Mutations in a minibinder against a SnoaL-like protein

A helical phenylalanine, surrounded by binder side chains, marked the site on the target, a SnoaL-like protein from Cocleimonas. All structures and changes in binding described here were computed, and none was checked by measurement.

Target: MSAERKIDFLYESAEQVEIAFYKAFGEGDFLLMESLFADSGVSSTHPNNSTIIGRKKVVDNWEFLLEGIPQTTINREVLSVTKAPGIEIHLVLESFVADIITGELSEVYATNVYVLQENGWRLQTQHASLPKQASFNTEFFYKDKNVMSMQMSKSLN

Starting 86-residue binder: MSRKREIARLFRELIEEALKKVTTEEEAKEALKKALEKFYKEAIERGLAKDREEAEKFAEDLITYSPYFRAAIAEKIAENRKKAEQ

In silico complex, binder last:
């Protein structure tokens, strides 16, 4: 993958970047996803995950996710927009189907920070969190809930 | 394709194959448990993971994106239910 391919995308507004981001996320389009990020100051925090700092690490992580997770439909609603010269901050509510029988939705709050560069608008930071009562459920993948060995990993979040 | 991309793609392929015909959450749980065991074996056999612990870590990393991963599974079950009803 050529580093110069990301320069071919021109985004004229933060809104265009945001539309492209959720399209890339839902469709699993890594080339589009990679094109969105700023040259510097990049970070990403996925729900219940540690913050990833640095453009290369953030982009590599998105490639891993988009290659490894099946496509999903993301419904979004912009809850607030804050604007200043060369920067926009959007609070977005992301909704996913959580229970196919009831149609219950799972919700994620994302704060997305967009910055204006010489080559157009870019996504600099995305920070997403779960509602208070949301919890991760891995029962589909764990063979046995019997924890006999050591580890401490304690998720409070 | 990098090693990390190959591992991720292997994971998704096995998950999608496991979910092709499941129509309930219980069927999905059983199919996914089997798919995980197959993923660990295949990742090691292909040299993508050095041992089971490393393969489990890759799968855990993908699973920890809970709302996104869970939603993808729910959508697949819904699609299969629609096909079964028609």
């Amino acid at each position: 993958m050529s580093a110069e391919r990301k320069i071919d995308f021109l985004y004229e507004s933060a809104e265009q970047v945001e539309i492209a981001f959720y399209k890339a996320f839902g469709e699993g389009d890594f080339l589009l996803m990679e094109s969105l990020f700023a040259d510097s100051g990049v970070s990403s925090t996925h729900p219940n995950n540690s913050t990833i700092i640095g453009r290369k690490k953030v982009v590599d992580n998105w490639e891993f996710l988009l290659e490894g997770i099946p496509q999903t439909t993301i419904n979004r609603e912009v809850l607030s927009v804050t604007k200043a010269p060369g920067i926009e901050i959007h609070l977005v509510l992301e909704s996913f189907v959580a229970d196919i029988i009831t149609g219950e939705l799972s919700e994620v709050y994302a704060t997305n920070v967009y910055v204006l560069q010489e080559n157009g608008w870019r996504l600099q930071t995305q920070h997403a969190s779960l509602p208070k009562q949301a919890s991760f459920n891995t029962e589909f993948f764990y063979k046995d809930k019997n924890v006999m060995s050591m580890q401490m990993s304690k998720s409070l979040n | 394709m990098s090693r990390k991309r190959e591992i991720a793609r292997l994971f998704r392929e096995l998950i999608e194959e496991a979910l092709k015909k499941v129509t309930t959450e219980e069927e999905a749980k059983e199919a996914l448990k089997k798919a995980l065991e197959k993923f660990y074996k295949e990742a090691i056999e292909r040299g993508l993971a050095k041992d089971r612990e490393e393969a489990e870590k890759f799968a855990e990393d993908l699973i920890t994106y809970s709302p996104y991963f869970r939603a993808a599974i729910a959508e697949k079950i819904a699609e299969n239910r629609k096909k079964a009803e028609q």

That phenylalanine, target Phe64, lay between binder helices 1 and 3. Helix 1 continued toward the target loop at Pro70, while helix 4 met target Phe96, Thr72, Thr73 and Ile100. Each step was compared with the reference, the best design up to that point.

Step 1. For E60M/L62F, the predicted binding verdict was strongly unfavorable. Binder Glu60 had only grazed target Tyr142, whereas Leu62 in helix 3 had nestled against target Phe64, Leu65, Gly68 and Ile69. An aromatic ring may have crowded that space, but no reliable pose emerged to show it.

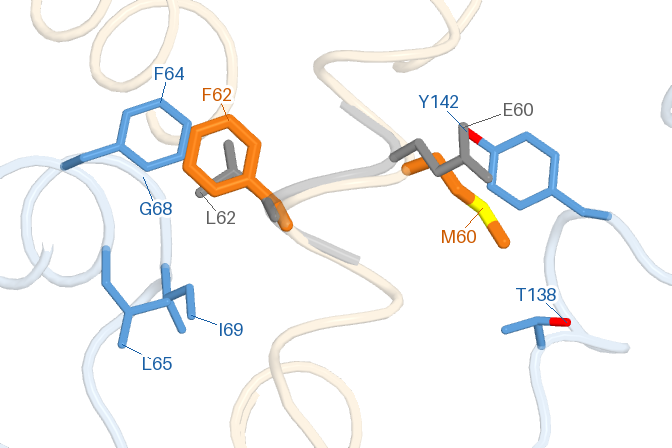
L62F/E60M near target Phe64, Leu65, Ile69 and Tyr142, with old side chains gray, new ones orange and target residues blue. Throughout, dashed lines are the polar contacts of just the one model drawn; a bond that most other predictions lack is treated as absent in the text.

Step 2. Adding R12Q/E37M was predicted to make binding much weaker. Arg12 in binder helix 1 had hydrogen-bonded to the backbone of target Leu66 and Glu67 and lain along Glu67 through Pro70. The shorter glutamine reached only Gly68, which plausibly contributed. Binder position 37 made no lasting contact in either form.

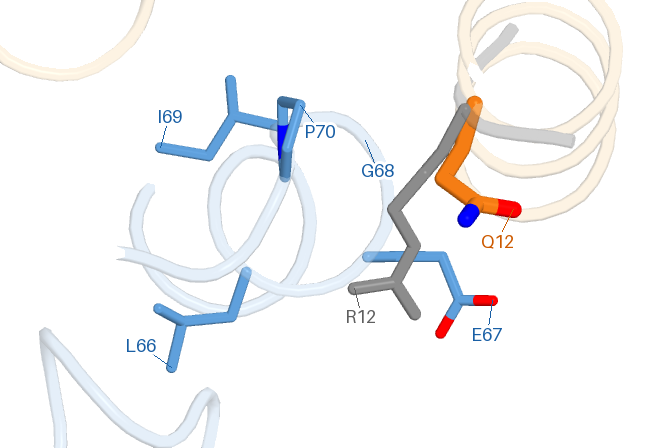
R12Q beside target Leu66 through Pro70.

Step 3. The computed affinity of A8T/K29F trailed that of the reference. In helix 1, binder Ala8 had touched target Phe64 and Glu67, but the branched threonine kept only Glu67. In helix 2, Lys29 had brushed target Phe140, and its replacement met Met148 in a shifted pose.

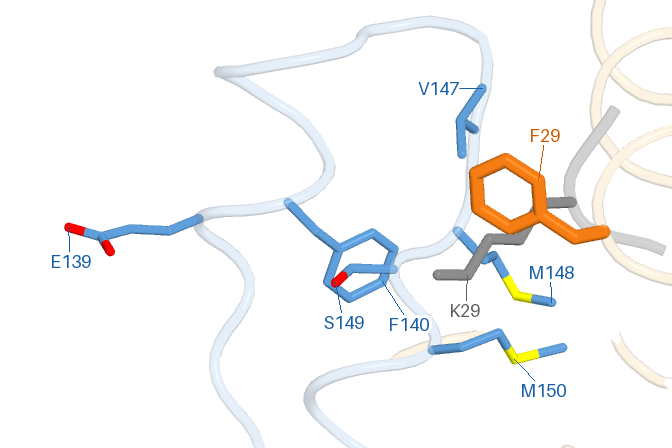
K29F with target Phe140 and Met148.

Step 4. K29F/A72G was evaluated next, and the prediction was unfavorable. Binder Phe29 now rested on target Phe140, but binder Arg70 lost its contact there. In helix 4, glycine gave up the packing of Ala72 against target Pro70 and may also have loosened the helix.

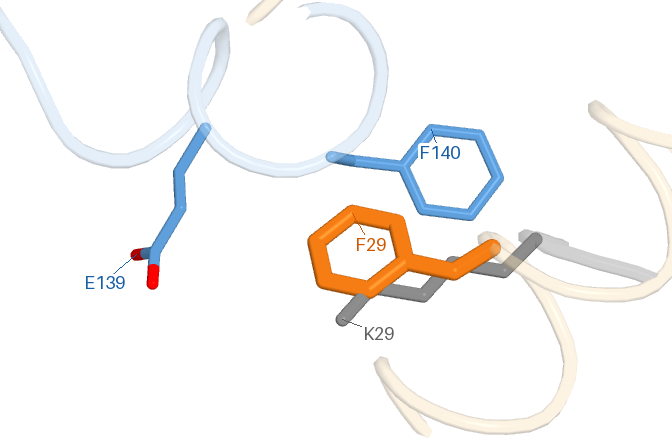
K29F beside target Glu139 and Phe140.

Step 5. For R12N/R52Y, the predicted verdict was neutral. Binder Asn12 lacked the arginine's backbone hydrogen bonds but still touched target Gly68 and Pro70. The pose shifted, and position 52 in helix 3, previously without a stable contact, placed its tyrosine against target Met152 and Leu156. This gain may have offset the loss.

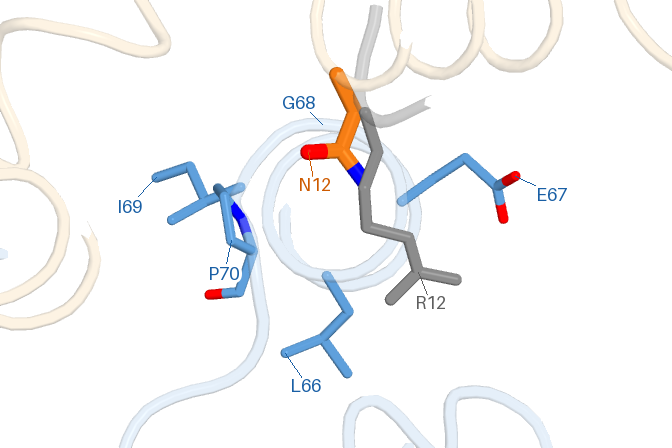
R12N beside target Leu66 through Pro70.

Step 6. Adding R12V/L36Y was expected to weaken binding sharply. Valine's side chain could not supply the hydrogen bonds of binder Arg12, and tyrosine enlarged a helix 2 residue that had leaned on target Phe141. Without a dependable pose, the cause remained open.

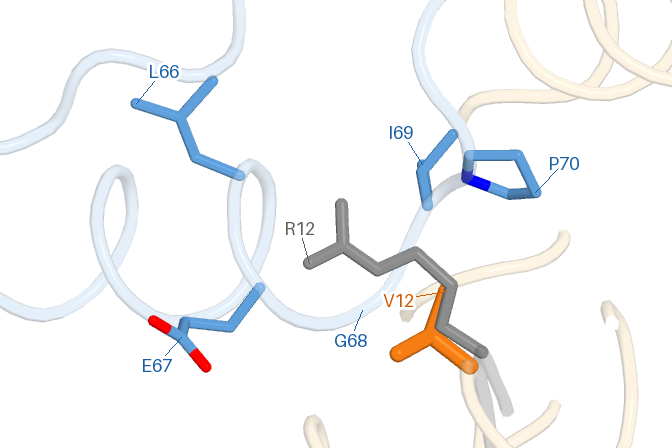
R12V with target Leu66 through Pro70.

Step 7. The predicted affinity of A8I/R9Q fell far below that of the reference. Binder Ala8 had fitted against target Phe64 and Glu67, and Arg9 had formed a salt bridge with Glu67. Added bulk or lost charge could have been responsible, but the complex could not be modelled with confidence.

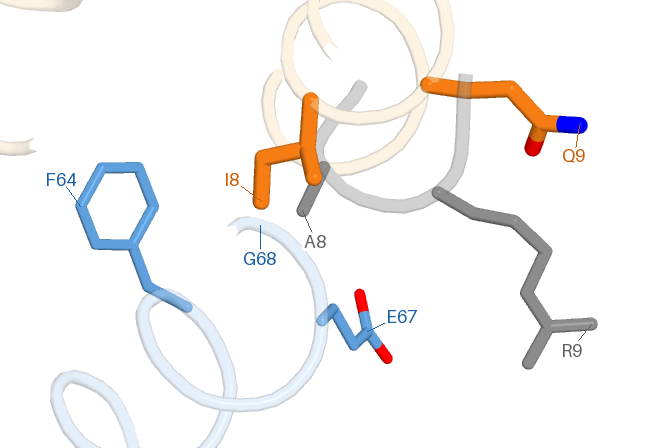
A8I/R9Q near target Phe64, Glu67 and Gly68.

Step 8. When E60N/Y65I was evaluated, the computed call was favorable, and it became the reference. Binder loop residue Tyr65 had touched target His46, Asn49, Leu65 and Ile69 and hydrogen-bonded to Asn61. Isoleucine kept only His46 and Leu65, and binder Asn60 had no steady partner. A compact hydrophobic group may have fitted better, though the contacts alone did not explain the gain.

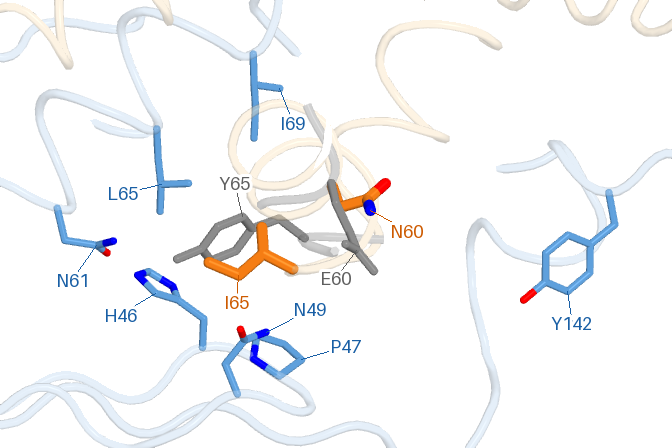
Y65I/E60N with target His46, Asn49, Asn61, Leu65 and Tyr142.

Step 9. For R12N/E16W, the predicted verdict was unfavorable. Binder Asn12 hydrogen-bonded to the backbone of target Glu67 instead of Leu66, and no longer reached Ile69 or Pro70. Trp16 touched target Pro70 just as glutamate had, so the larger side chain apparently offered little compensation.

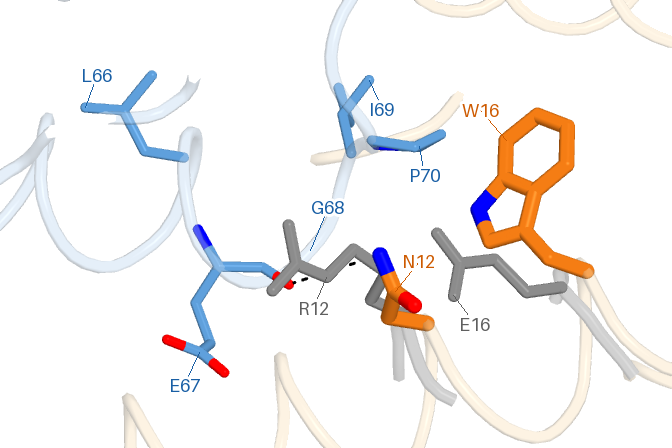
R12N/E16W along target Leu66 through Pro70.

Step 10. Adding A74L/E75D was predicted to tighten binding, and both mutations were carried forward. In helix 4, binder Ala74 had barely reached target Val97, Ala98 and Ile100, whereas leucine packed against them, plausibly burying more nonpolar surface. Asp75 kept hydrogen bonds to target Thr72 and the Thr73 backbone, and binder Arg70 gained one to the backbone of target Ala98.

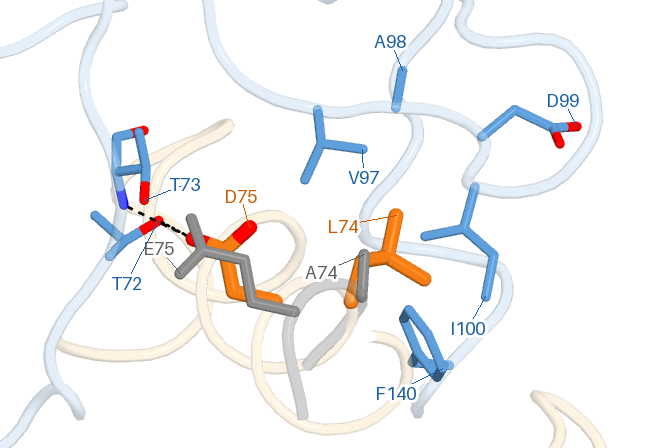
E75D/A74L with target Thr72, Thr73, Val97, Ala98 and Ile100.

Step 11. The computed affinity of K29E/D75E roughly equalled that of the reference, which was retained. Binder Glu75 recovered its packing on target Thr72 and Thr73. Glu29 contacted target Phe140 but approached the like charge of Asp144. Unless these effects cancelled, either acid served at position 75, hinting that Leu74 had driven the preceding gain.

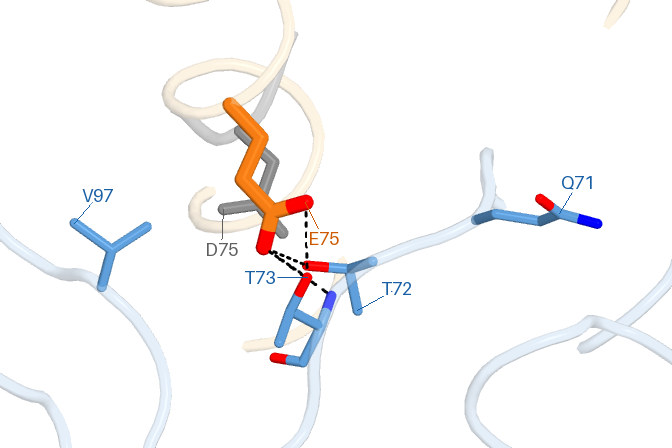
D75E beside target Thr72 and Thr73.

Step 12. K4Q/E16D was assessed as neutral for predicted binding and was not kept. Binder Gln4 lay against target Phe64 as lysine had, suggesting that this contact needed no charge. The shorter Asp16 drew back from target Pro70, and binder Arg12 moved its backbone hydrogen bond from target Leu66 to Ile69.

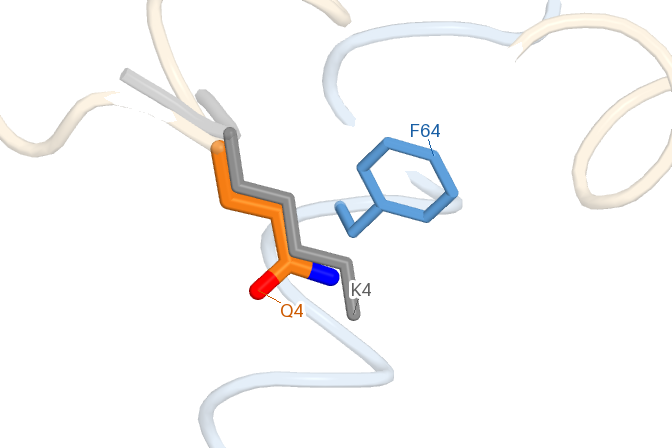
K4Q against target Phe64.

Step 13. For N60E/S66M, the predicted verdict was again neutral, leaving the reference unchanged. Restored binder Glu60 found no stable partner. In the binder loop, Met66 skimmed target Pro47, as serine had, and only grazed Leu130 and Thr138. The result tentatively favored Ile65 as the source of the gain in step 8.

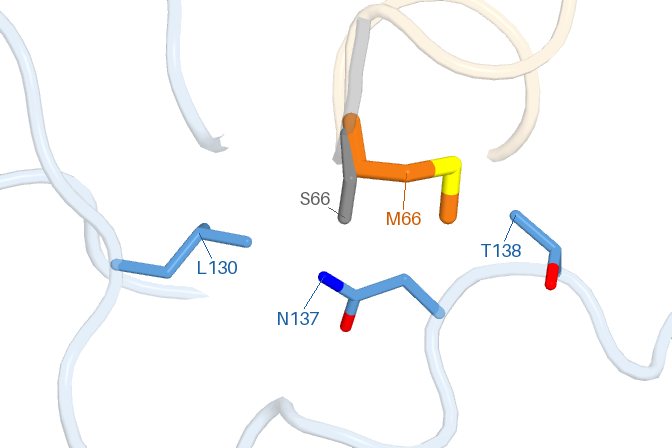
S66M near target Leu130, Asn137 and Thr138.

Step 14. Adding I15L/S66G was expected to make binding tighter, and this design became the reference. Leu15 in binder helix 1 settled onto target Pro70, which isoleucine had scarcely touched. Gly66 remained marginal to target Pro47, but nearby binder Tyr68 gained a hydrogen bond to target His46 and packing against His46 and Leu65. A more flexible loop may have allowed this, although neither mutation was isolated.

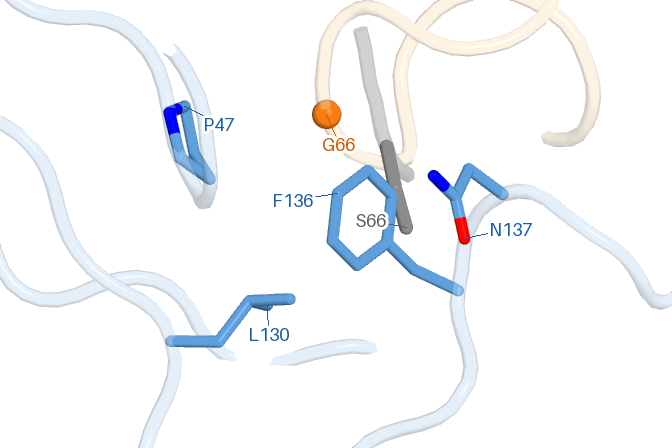
S66G near target Pro47, Leu130, Phe136 and Asn137.

Step 15. The predicted affinity of A8E/E16D trailed that of the reference by a wide margin. The pose shifted, neither new residue held a contact, and binder Arg12 lost its hydrogen bond to target Leu66. Since Asp16 had been tolerated in step 12, the likelier cause was binder Glu8, which put a larger, acidic group where alanine had met target Phe64 and Glu67.

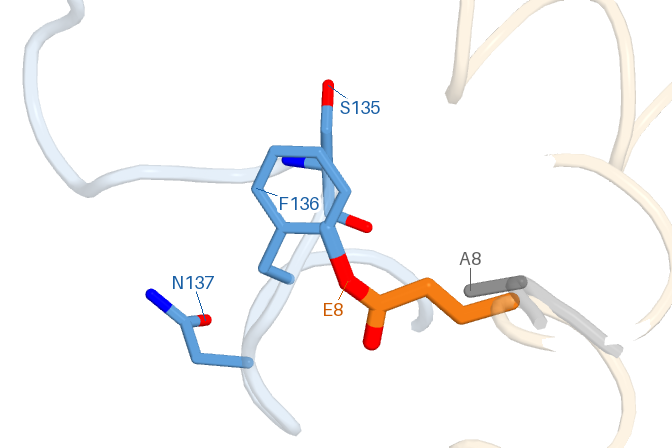
A8E with target Ser135, Phe136 and Asn137, the old binder laid onto the new pose.

Step 16. L15M/L32M was evaluated, and the computed call was neutral, so the reference stood. Binder Met15 lost target Pro70, though binder Glu16 regained it. In helix 2, Met32 reached target Phe141, where leucine had lacked a steady contact. These exchanges may have balanced out.

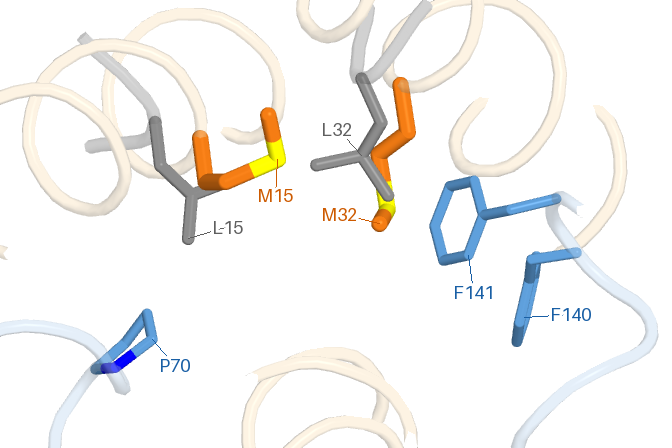
L32M/L15M with target Pro70, Phe140 and Phe141.

Step 17. For G66M/R70F, the predicted verdict was strongly unfavorable. Both new side chains met target Phe136 and Phe141, but binder position 70 lost its hydrogen bond to the Ala98 backbone and its packing on Phe140. Binder Pro67 also left target Phe96 and Ser106. As Met66 had been tolerated in step 13, losing arginine was the more plausible cause, though losing glycine may have contributed.

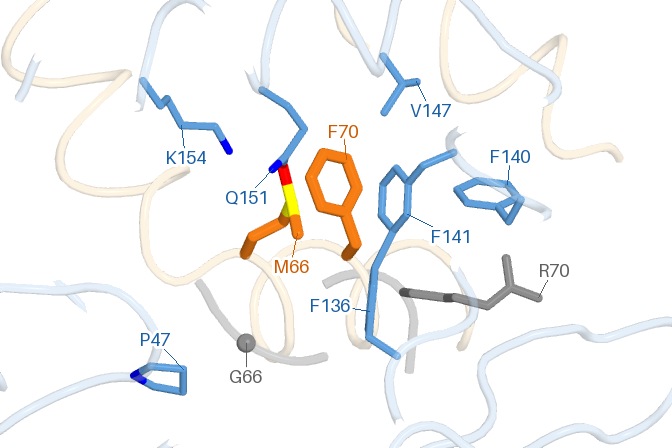
R70F/G66M with target Pro47, Phe136, Phe140 and Phe141.

The best design came from step 14 and carried I15L/E60N/Y65I/S66G/A74L/E75D. Its interface was modelled confidently, and its predicted binding was far better than that of the starting binder.

Final binder: MSRKREIARLFRELLEEALKKVTTEEEAKEALKKALEKFYKEAIERGLAKDREEAEKFANDLITIGPYFRAAILDKIAENRKKAEQ

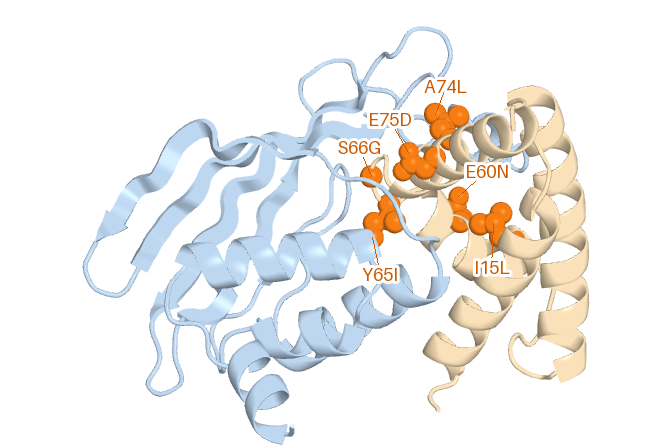
The final complex, with the target pale blue, the binder pale orange and side chains that differ from the start as orange spheres.

The predictions favored close-fitting nonpolar groups supported by hydrogen bonds to the target backbone. Around target Phe64, the favored binder had a small Ala8, with Phe58 and Leu62 alongside. Along target Leu66 through Pro70, it had a long, hydrogen-bonding Arg12, with Leu15 and Ala72 against the proline. Compact Ile65, flexible Gly66, Pro67 and aromatic Tyr68 suited the region of target His46, Leu65 and Phe96. In helix 4, the models favored Arg70 at the target Ala98 backbone, aliphatic Leu74 against Val97 and Ile100, and either acid at position 75 facing Thr72 and Thr73.

Because mutations came in pairs, these assignments remained inferences. The predictions argued against enlarging binder positions 8 or 62, placing phenylalanine at 29 or 70, and shortening Arg12 without a compensating contact elsewhere.